# Reading a nanobody interface on an ASCH domain protein

The target is an ASCH domain-containing protein from Rothia nasimurium. The site combines helical surface, an exposed strand and loops rich in acidic residues. The binder is a nanobody, with three recognition loops called CDR1, CDR2 and CDR3.

Target sequence: MKALLNGQKTATSSLYRHYVESGEDLPGVGQTELVIDSAGQPVCLLETTRVELVEAHDVTDEFVRAEGEGFDSWDEWWRAHRDFWSQGDEGMPVTPKDLVVCQWVKLVAP

Starting binder: QVQLVESGGGLVQPGRSLRLSCAASGYTGSIYVAAWYRQAPGKQRELVASIRSDGRLRYADSVKGRFTISRDNGKNTVYLQMNSLKPEDTAVYYCNVYGNLYWGQGTQVTVSS

Structure prediction before any mutation:
Amino acid sequence: MKALLNGQKTATSSLYRHYVESGEDLPGVGQTELVIDSAGQPVCLLETTRVELVEAHDVTDEFVRAEGEGFDSWDEWWRAHRDFWSQGDEGMPVTPKDLVVCQWVKLVAP
Amino acid sequence: QVQLVESGGGLVQPGRSLRLSCAASGYTGSIYVAAWYRQAPGKQRELVASIRSDGRLRYADSVKGRFTISRDNGKNTVYLQMNSLKPEDTAVYYCNVYGNLYWGQGTQVTVSS
């Protein structure tokens, strides 16, 4: 939350299959999304400025730094995200060939 | 074994409110996406609302401003607050966590005068 508000975080990533499984369209350029905190309180509105669907292996260091999560390399990013995405009970391993939704965002309103 | 239990449905008059709950028991992993769907007779299931682990929300246009999705991080429970109900909201409502692998039984909502 804080990294979004101070501009350090300008991108986010999701597994493509989590969009498929929820039946949602991918984020569209110009689409806005409300973000809430863990207490359910509105935090901000984000606008999607760019979307790419790539295999995790193809995620660039530029995108990794844009996520604003403190990783400087693909290797650091991959280990953290693989570990995070492996906490689901879906029975499918997460690999570098899995599709990642790379989504660039800007803050529209506080 | 994962069990999803929807509750809170019923028969109500137009303009009234209902609150649906979805409890996910037996699931020990992270929930990346939780969503509510509905299916009216003779129609395809449609997404009503979703909430992602990073706090991002989405709503179907037909329910924006009337419905609110939320979750209780401490209880692994997902809610749908439905205000200003209309006859067009009549459907079986389903909770889904983590995609199509984990479906609830559904709860009937009927809005009729």

Residues are numbered sequentially along each chain, not by an antibody scheme. Every structure and outcome here is computed; none is measured.

At the start, CDR1 lies against the target's Phe84 to Asp89, CDR2 meets the strand carrying Glu33 to Ile36 as well as nearby Glu24, and CDR3 sits by His18. Each trial changes the binder and is compared with the baseline, the best design so far.

## Trial 1: Leu101Asn

Q: The binder's Leu101, in CDR3, only grazes the target's Glu90. Could Leu101Asn give a tighter hold?

A: No, the predicted hold is looser. Asn101 finds no steady partner, and the binder's Tyr27 loses its packing and hydrogen bond with the target's Asp89. That indirect loss may be the cost. The baseline stays.

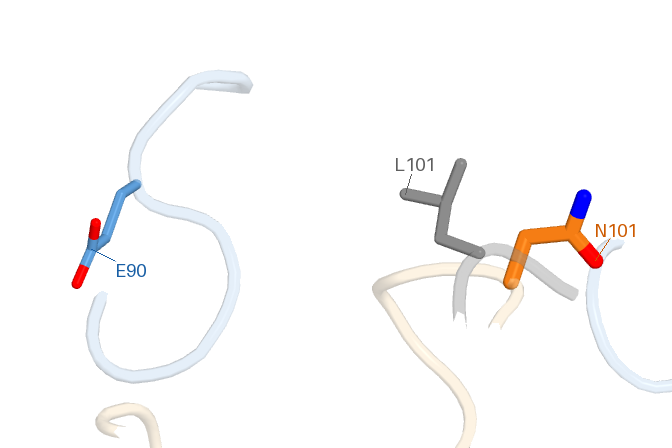
Leu101Asn near the target's Glu90, with the old side chain gray, the new one orange and target residues blue. Dashes in these pictures mark polar contacts in a single prediction; the text goes by what most predictions agree on, which may be fewer bonds.

## Trial 2: Gly55Leu

Q: The binder's Gly55, in CDR2, shares a backbone hydrogen bond with the target's Ile36. Does Gly55Leu gain or lose affinity?

A: It gains predicted affinity and joins the baseline. Leu55 keeps the bond and packs against Ile36 and Asp37, probably covering surface that glycine leaves bare. The binder's Arg58 also trades its salt bridge with the target's Glu33 for a hydrogen bond to Gln31 and packing on Glu24.

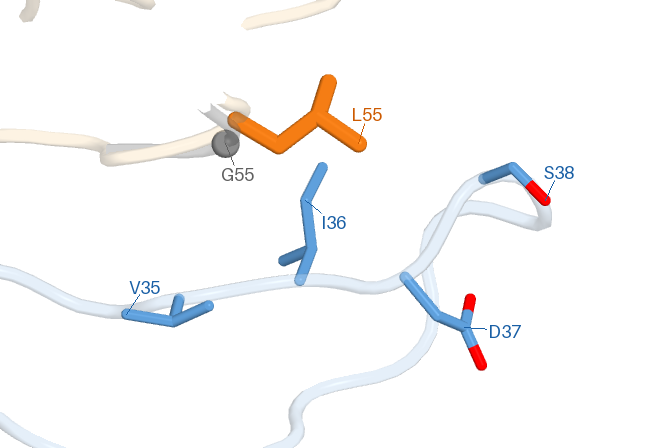
Gly55Leu beside the target's Val35, Ile36, Asp37 and Ser38.

## Trial 3: Ser30Lys

Q: The binder's Ser30, in CDR1, rests on the target's Gln87 and shares a backbone hydrogen bond with it. Would Ser30Lys hurt binding?

A: No, it is predicted to help, and it is carried forward. Lys30 keeps both contacts and reaches the target's Phe84. No salt bridge appears, so the likely benefit is lysine's long carbon chain lying against the aromatic ring.

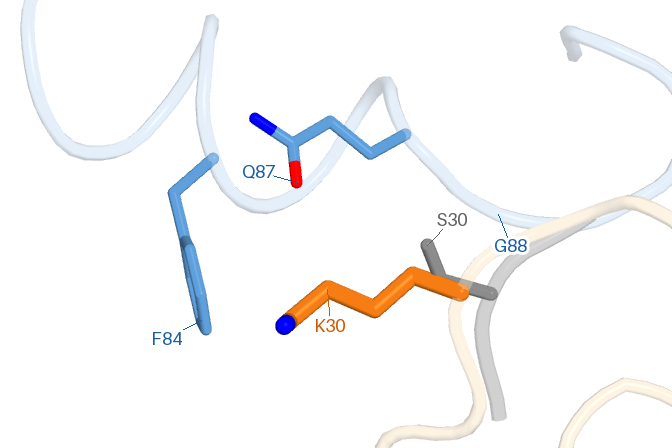
Ser30Lys beside the target's Phe84, Gln87 and Gly88.

## Trial 4: Lys30Gly + Leu55Gly + Tyr98Asn + Leu101Ala

Q: The binder's Lys30 touches the target's Phe84 and Gln87, and Leu55 touches Ile36 and Asp37. In CDR3, Tyr98 meets the target's His18 and Glu21, and Leu101 now meets Glu21 too. Which way, if any, would these changes move binding?

A: Sharply downward, by prediction, with no reliable placement on the target. Shrinking side chains in all three loops plausibly removes too much packing, but no single change can be blamed. The baseline stays.

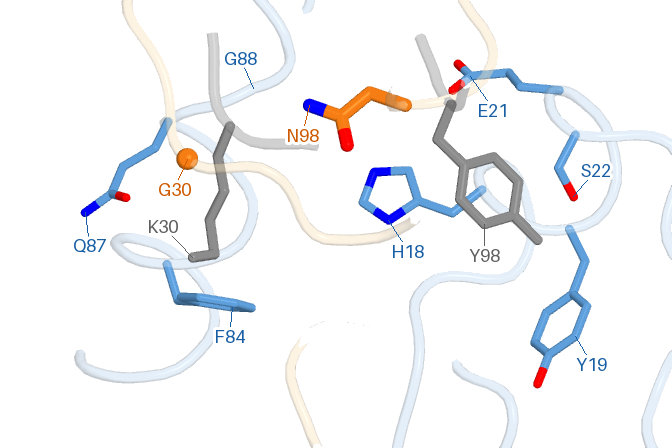
Tyr98Asn and Lys30Gly with the target's His18, Glu21, Phe84 and Gln87.

## Trial 5: Tyr98Lys

Q: The binder's Tyr98 lies against the target's His18 and Glu21. Can Tyr98Lys be regarded as beneficial?

A: No, it is predicted to be inconsequential and is not kept. Lys98 gives up that packing and forms a salt bridge with the target's Asp89. The charge pair may roughly repay the lost ring contact.

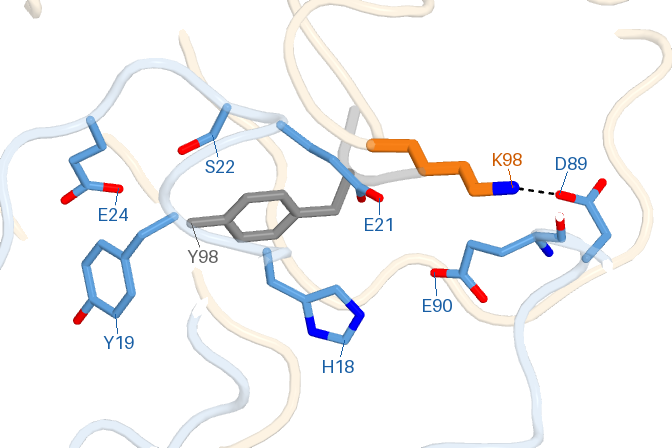
Tyr98Lys among the target's His18, Glu21, Asp89 and Glu90.

## Trial 6: Leu55Val + Arg58Tyr + Tyr98Phe + Leu101Ile

Q: The binder's Arg58, in CDR2, forms a salt bridge with the target's Glu24 and hydrogen bonds with Asp25's backbone and Gln31. Leu55 covers the target's Ile36 and Asp37, Tyr98 meets His18 and Glu21, and Leu101 meets Glu21. Could these changes tighten the hold?

A: No, the predicted hold is far looser, and the modelled position is uncertain. Losing arginine's charge beside Glu24 is a reasonable suspect, but this trial cannot separate it from the other changes. None is kept.

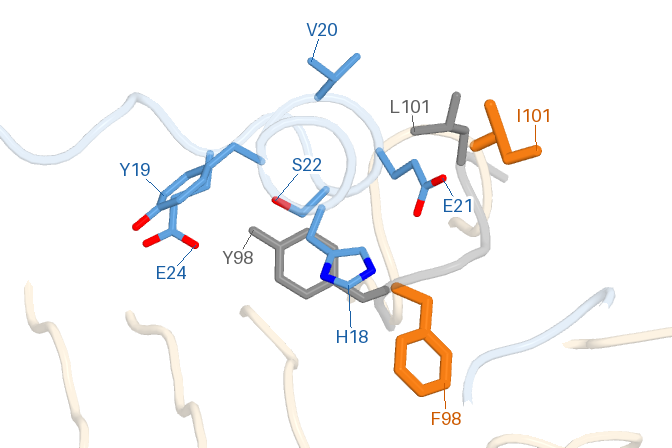
Tyr98Phe and Leu101Ile near the target's His18, Glu21 and Ser22, with the variant laid onto the earlier design's pose.

## Trial 7: Asp54Ile

Q: The binder's Asp54, in CDR2, only brushes the target's Thr12. Does Asp54Ile gain or lose affinity?

A: It loses much predicted affinity, and no dependable complex emerges. So faint a contact does not explain this. Aspartate often supports tight turns, so it may be shaping CDR2. Asp54 stays.

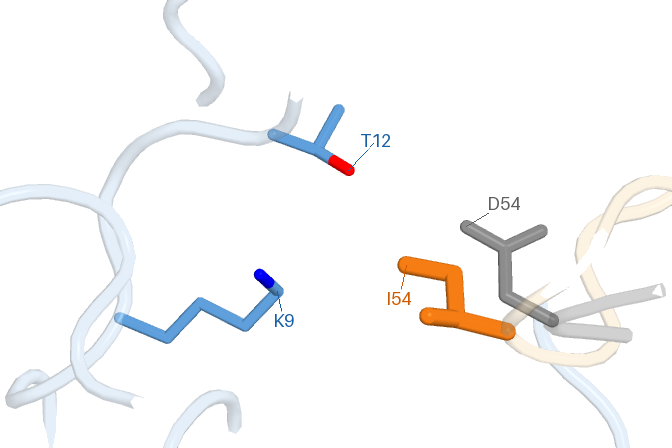
Asp54Ile near the target's Lys9 and Thr12.

## Trial 8: Leu101Asn

Q: In the current baseline, the binder's Leu101 rests on the target's Glu21. Would Leu101Asn hurt binding in this setting?

A: No, the prediction shows no real effect, and the baseline stays. Asn101 hardly reaches Glu21. The binder's Tyr27 again loses its hydrogen bond to the target's Asp89, but this time its packing survives and Thr28's backbone bonds to Asp89. That may explain the difference from trial 1.

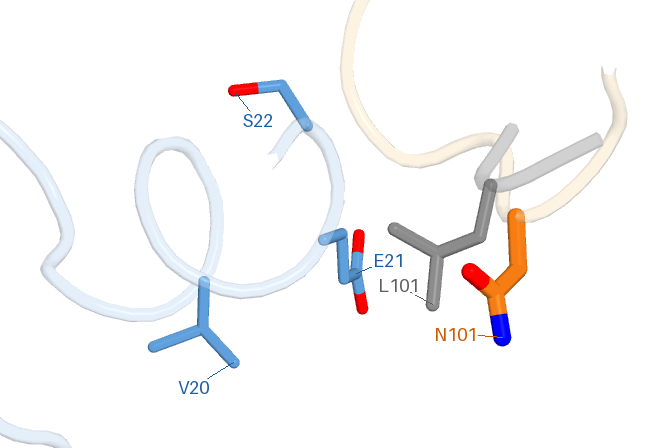
Leu101Asn beside the target's Val20, Glu21 and Ser22.

## Trial 9: Leu57Ile

Q: The binder's Leu57, in CDR2, shares a backbone hydrogen bond with the target's Leu34 and packs against Leu34 and Ile36. Which way, if any, would Leu57Ile move binding?

A: Predicted binding stays put, as does the baseline. Ile57 loses the packing on Leu34 but keeps the bond and the contact with Ile36. Either hydrophobic shape seems adequate here.

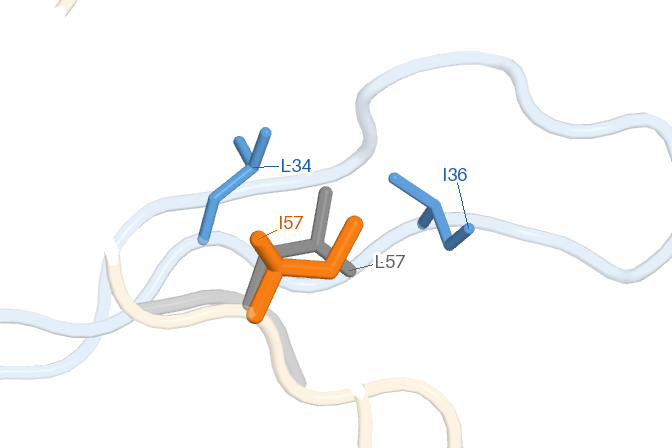
Leu57Ile against the target's Leu34 and Ile36.

## Trial 10: Tyr32Ser

Q: The binder's Tyr32, in CDR1, sits among the target's His18, Phe84, Trp85 and Gly88, and hydrogen-bonds to the backbone of Phe84, Trp85, Gln87 and Gly88. Is Tyr32Ser beneficial?

A: No, it is predicted to be severely detrimental. Ser32 retains only the His18 contact, and the binder's Lys30 and Tyr27 let go of the target's Phe84 and Asp89, respectively. Serine has a hydroxyl too, but probably needs a ring to fill the pocket and carry that group to the backbone. Tyr32 stays.

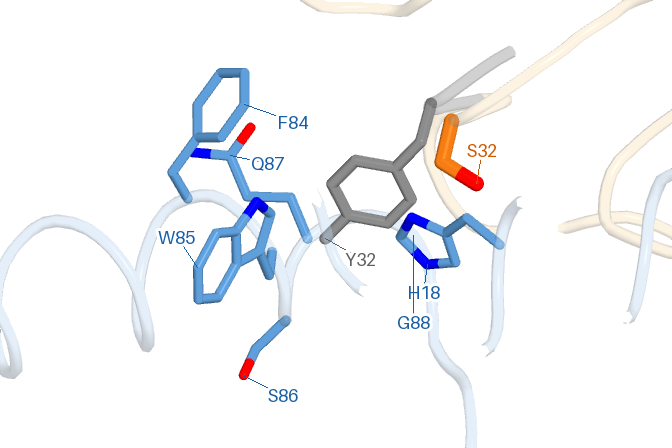
Tyr32Ser with the target's His18 and Phe84 through Gly88.

## Trial 11: Lys30Ala + Leu55Gly + Leu57Ile + Tyr98Leu

Q: The binder's Lys30 contacts the target's Phe84 and Gln87, Leu55 contacts Ile36 and Asp37, Leu57 contacts Leu34 and Ile36, and Tyr98 contacts His18 and Glu21. Could these replacements give a tighter hold?

A: No, the predicted hold is much looser, so none is kept. The backbone hydrogen bonds survive, and Ile57 packs much as leucine does. However, Ala30 misses Phe84, Gly55 packs on nothing, and Leu98 only skims Glu21. Backbone pairing seems insufficient without side-chain packing, though each change's share is unknown.

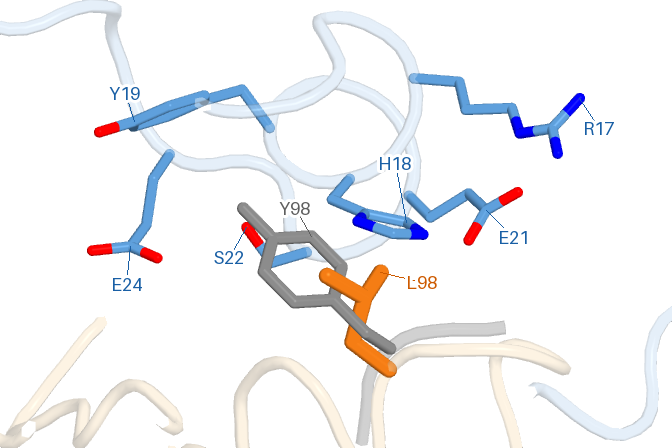
Tyr98Leu near the target's His18, Tyr19, Glu21 and Ser22.

## Trial 12: Asp54Glu

Q: The binder's Asp54 makes only glancing contact with the target's Thr12. Does Asp54Glu, which keeps the charge, gain or lose affinity?

A: Predicted affinity falls steeply, and the binder has no convincing placement. Since glutamate fares as badly as isoleucine, negative charge alone is not enough. Aspartate's short reach may suit the loop, although the contacts cannot confirm it. The baseline stays.

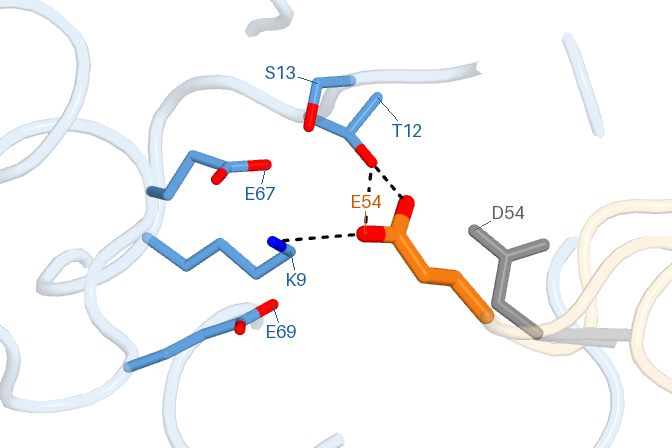
Asp54Glu near the target's Lys9, Thr12, Glu67 and Glu69.

## Trial 13: Leu101Ile

Q: The binder's Leu101 leans on the target's Glu21. Would Leu101Ile hurt how the binder sticks?

A: No, it is expected to make little difference and is not kept. Ile101 has no lasting target contact, while the binder's Thr28 gains a backbone hydrogen bond to the target's Asp89. As in trial 8, the Glu21 packing appears dispensable or readily offset.

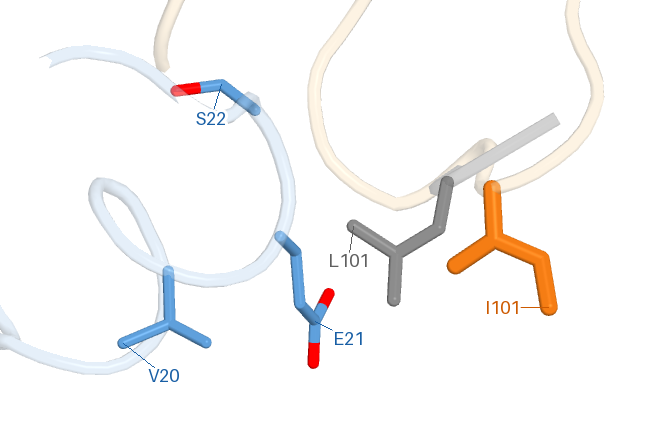
Leu101Ile beside the target's Val20, Glu21 and Ser22.

## Trial 14: Gly29Leu

Q: The binder's Gly29, in CDR1, lightly touches the target's Gln87, Gly88 and Asp89. Which way, if any, would Gly29Leu move binding?

A: Far downward, in the prediction. Leu29 packs on Gly88 and the binder's Tyr98 reaches Asp89, but Tyr27 loses its grip on Asp89. A bulky side chain probably disturbs how closely CDR1 fits this loop. Gly29 stays.

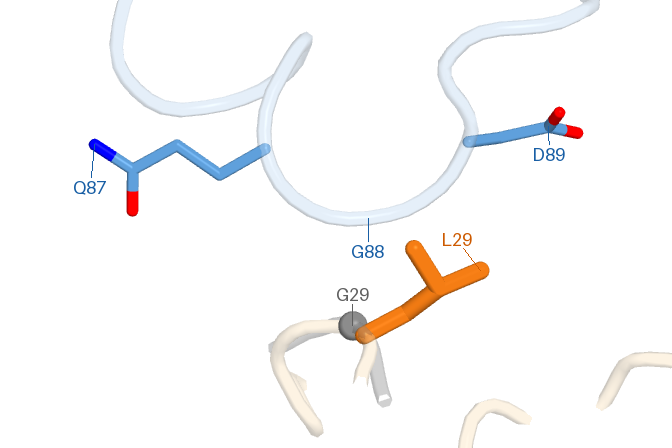
Gly29Leu beside the target's Gln87, Gly88 and Asp89.

## Trial 15: Gly29His

Q: The binder's Gly29 skirts the same target residues, Gln87 to Asp89. Can Gly29His be regarded as beneficial?

A: No, it is predicted to be detrimental, though less so than leucine. His29 hydrogen-bonds to Gly88's backbone and packs on Gly88 and Glu90, yet the binder's Tyr27 again releases Asp89. The new contacts may partly offset the cost of bulk. The baseline stays.

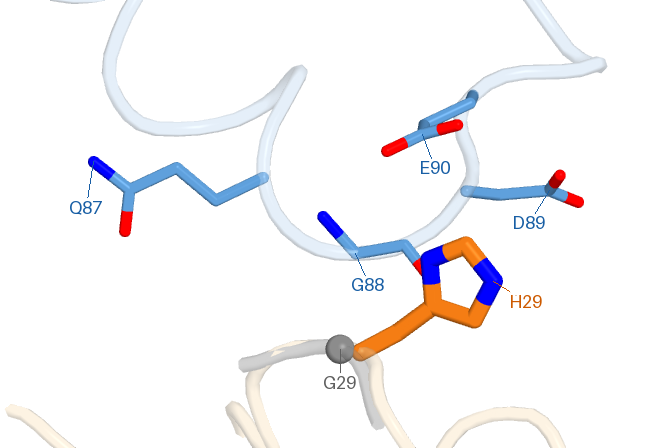
Gly29His beside the target's Gln87, Gly88, Asp89 and Glu90.

## Trial 16: Asn96His

Q: The binder's Asn96, in CDR3, scarcely meets the target's Glu21 and Ser22. Could Asn96His tighten the hold?

A: No, the modelled hold is looser, and Asn96 stays. His96 packs on Ser22 and no loss appears elsewhere, so the contacts leave the result unexplained.

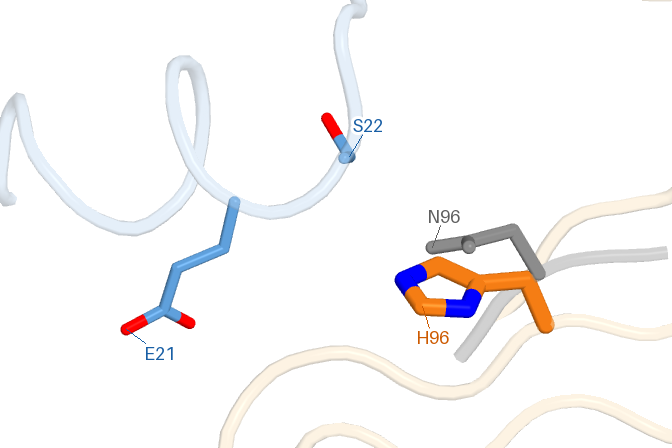
Asn96His beside the target's Glu21 and Ser22.

## Trial 17: Leu55Gly

Q: The binder's Leu55 covers the target's Ile36 and Asp37 and bonds to Ile36's backbone. Does Leu55Gly alone gain or lose affinity?

A: It loses a great deal of predicted affinity. The backbone bond remains but the packing goes. The binder's Leu57 also loses packing on the target's Leu34, while Arg58 loses packing on Glu24 and its bond to Gln31. Leucine therefore seems to seat its neighbours too, and this reversal could account for much of the loss in trials 4 and 11. Leu55 stays.

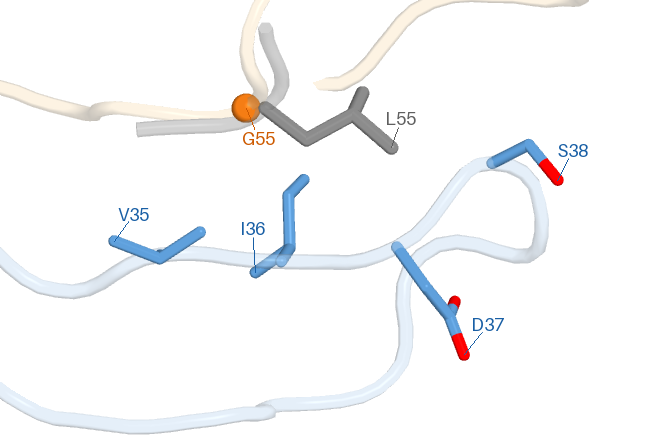
Leu55Gly beside the target's Val35, Ile36, Asp37 and Ser38.

## Trial 18: Tyr27Leu + Ser50Asn + Asn100Lys + Leu101Asn

Q: The binder's Tyr27, in CDR1, packs on the target's Asp89 and bonds to its backbone. Ser50, in CDR2, hydrogen-bonds to the target's Glu24. In CDR3, Asn100 grazes the target's Glu21 and Leu101 rests on it. Would these changes hurt binding?

A: No, together they are predicted to help, and they become the baseline. Leu27 still packs on Asp89, and the binder's Thr28 supplies a backbone hydrogen bond to it as the one from Tyr27 disappears. Asn50 keeps the bond to Glu24, Lys100 packs on the target's Glu90, and Asn101 packs on Glu21. The binder's Arg52 and Tyr98 lose packing on the target's Tyr19 and Glu21, respectively. Lysine plausibly suits this acidic patch, but no single change can take the credit.

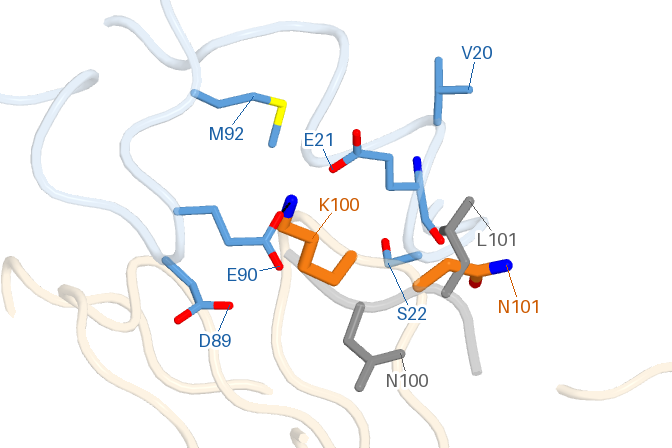
Asn100Lys and Leu101Asn near the target's Glu21, Ser22, Asp89 and Glu90.

## The best design

The best design carries Tyr27Leu + Ser30Lys + Ser50Asn + Gly55Leu + Asn100Lys + Leu101Asn. It is predicted to bind far better than the starting nanobody, with a confidently modelled interface.

Final binder: QVQLVESGGGLVQPGRSLRLSCAASGLTGKIYVAAWYRQAPGKQRELVANIRSDLRLRYADSVKGRFTISRDNGKNTVYLQMNSLKPEDTAVYYCNVYGKNYWGQGTQVTVSS

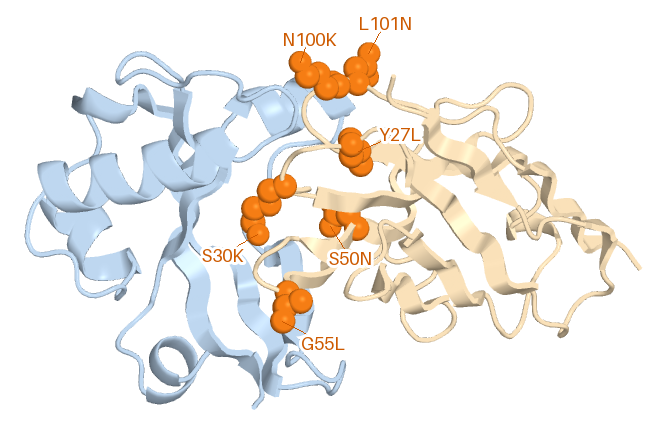
The whole final complex, with the target pale blue, the binder pale orange and side chains that differ from the start as orange spheres.

## What this target wants

In CDR1, the predictions favor tyrosine at binder position 32, filling the target's His18, Phe84 and Trp85 pocket and bonding to its backbone rim. They also favor a long side chain such as lysine at 30 to reach Phe84, glycine at 29, and continued contact with the target's Asp89 through 27 or 28.

In CDR2, they favor backbone pairing with the target's Leu34 and Ile36, covered by leucine at binder position 55 and leucine or isoleucine at 57. Aspartate is preferred at 54 despite its faint contact. The binder's Arg52, Arg56 and Arg58 pair with the target's Glu24 and Glu33 in the final model, though none is tested alone.

CDR3 is more tolerant in places: position 98 accepts tyrosine or lysine, and the effect of 101 depends on the surrounding design. The predictions argue against bulk at 29, shrinking 32 or 55, replacing Asp54, and histidine at 96. An added contact appears most useful when it leaves the neighbouring ones in place.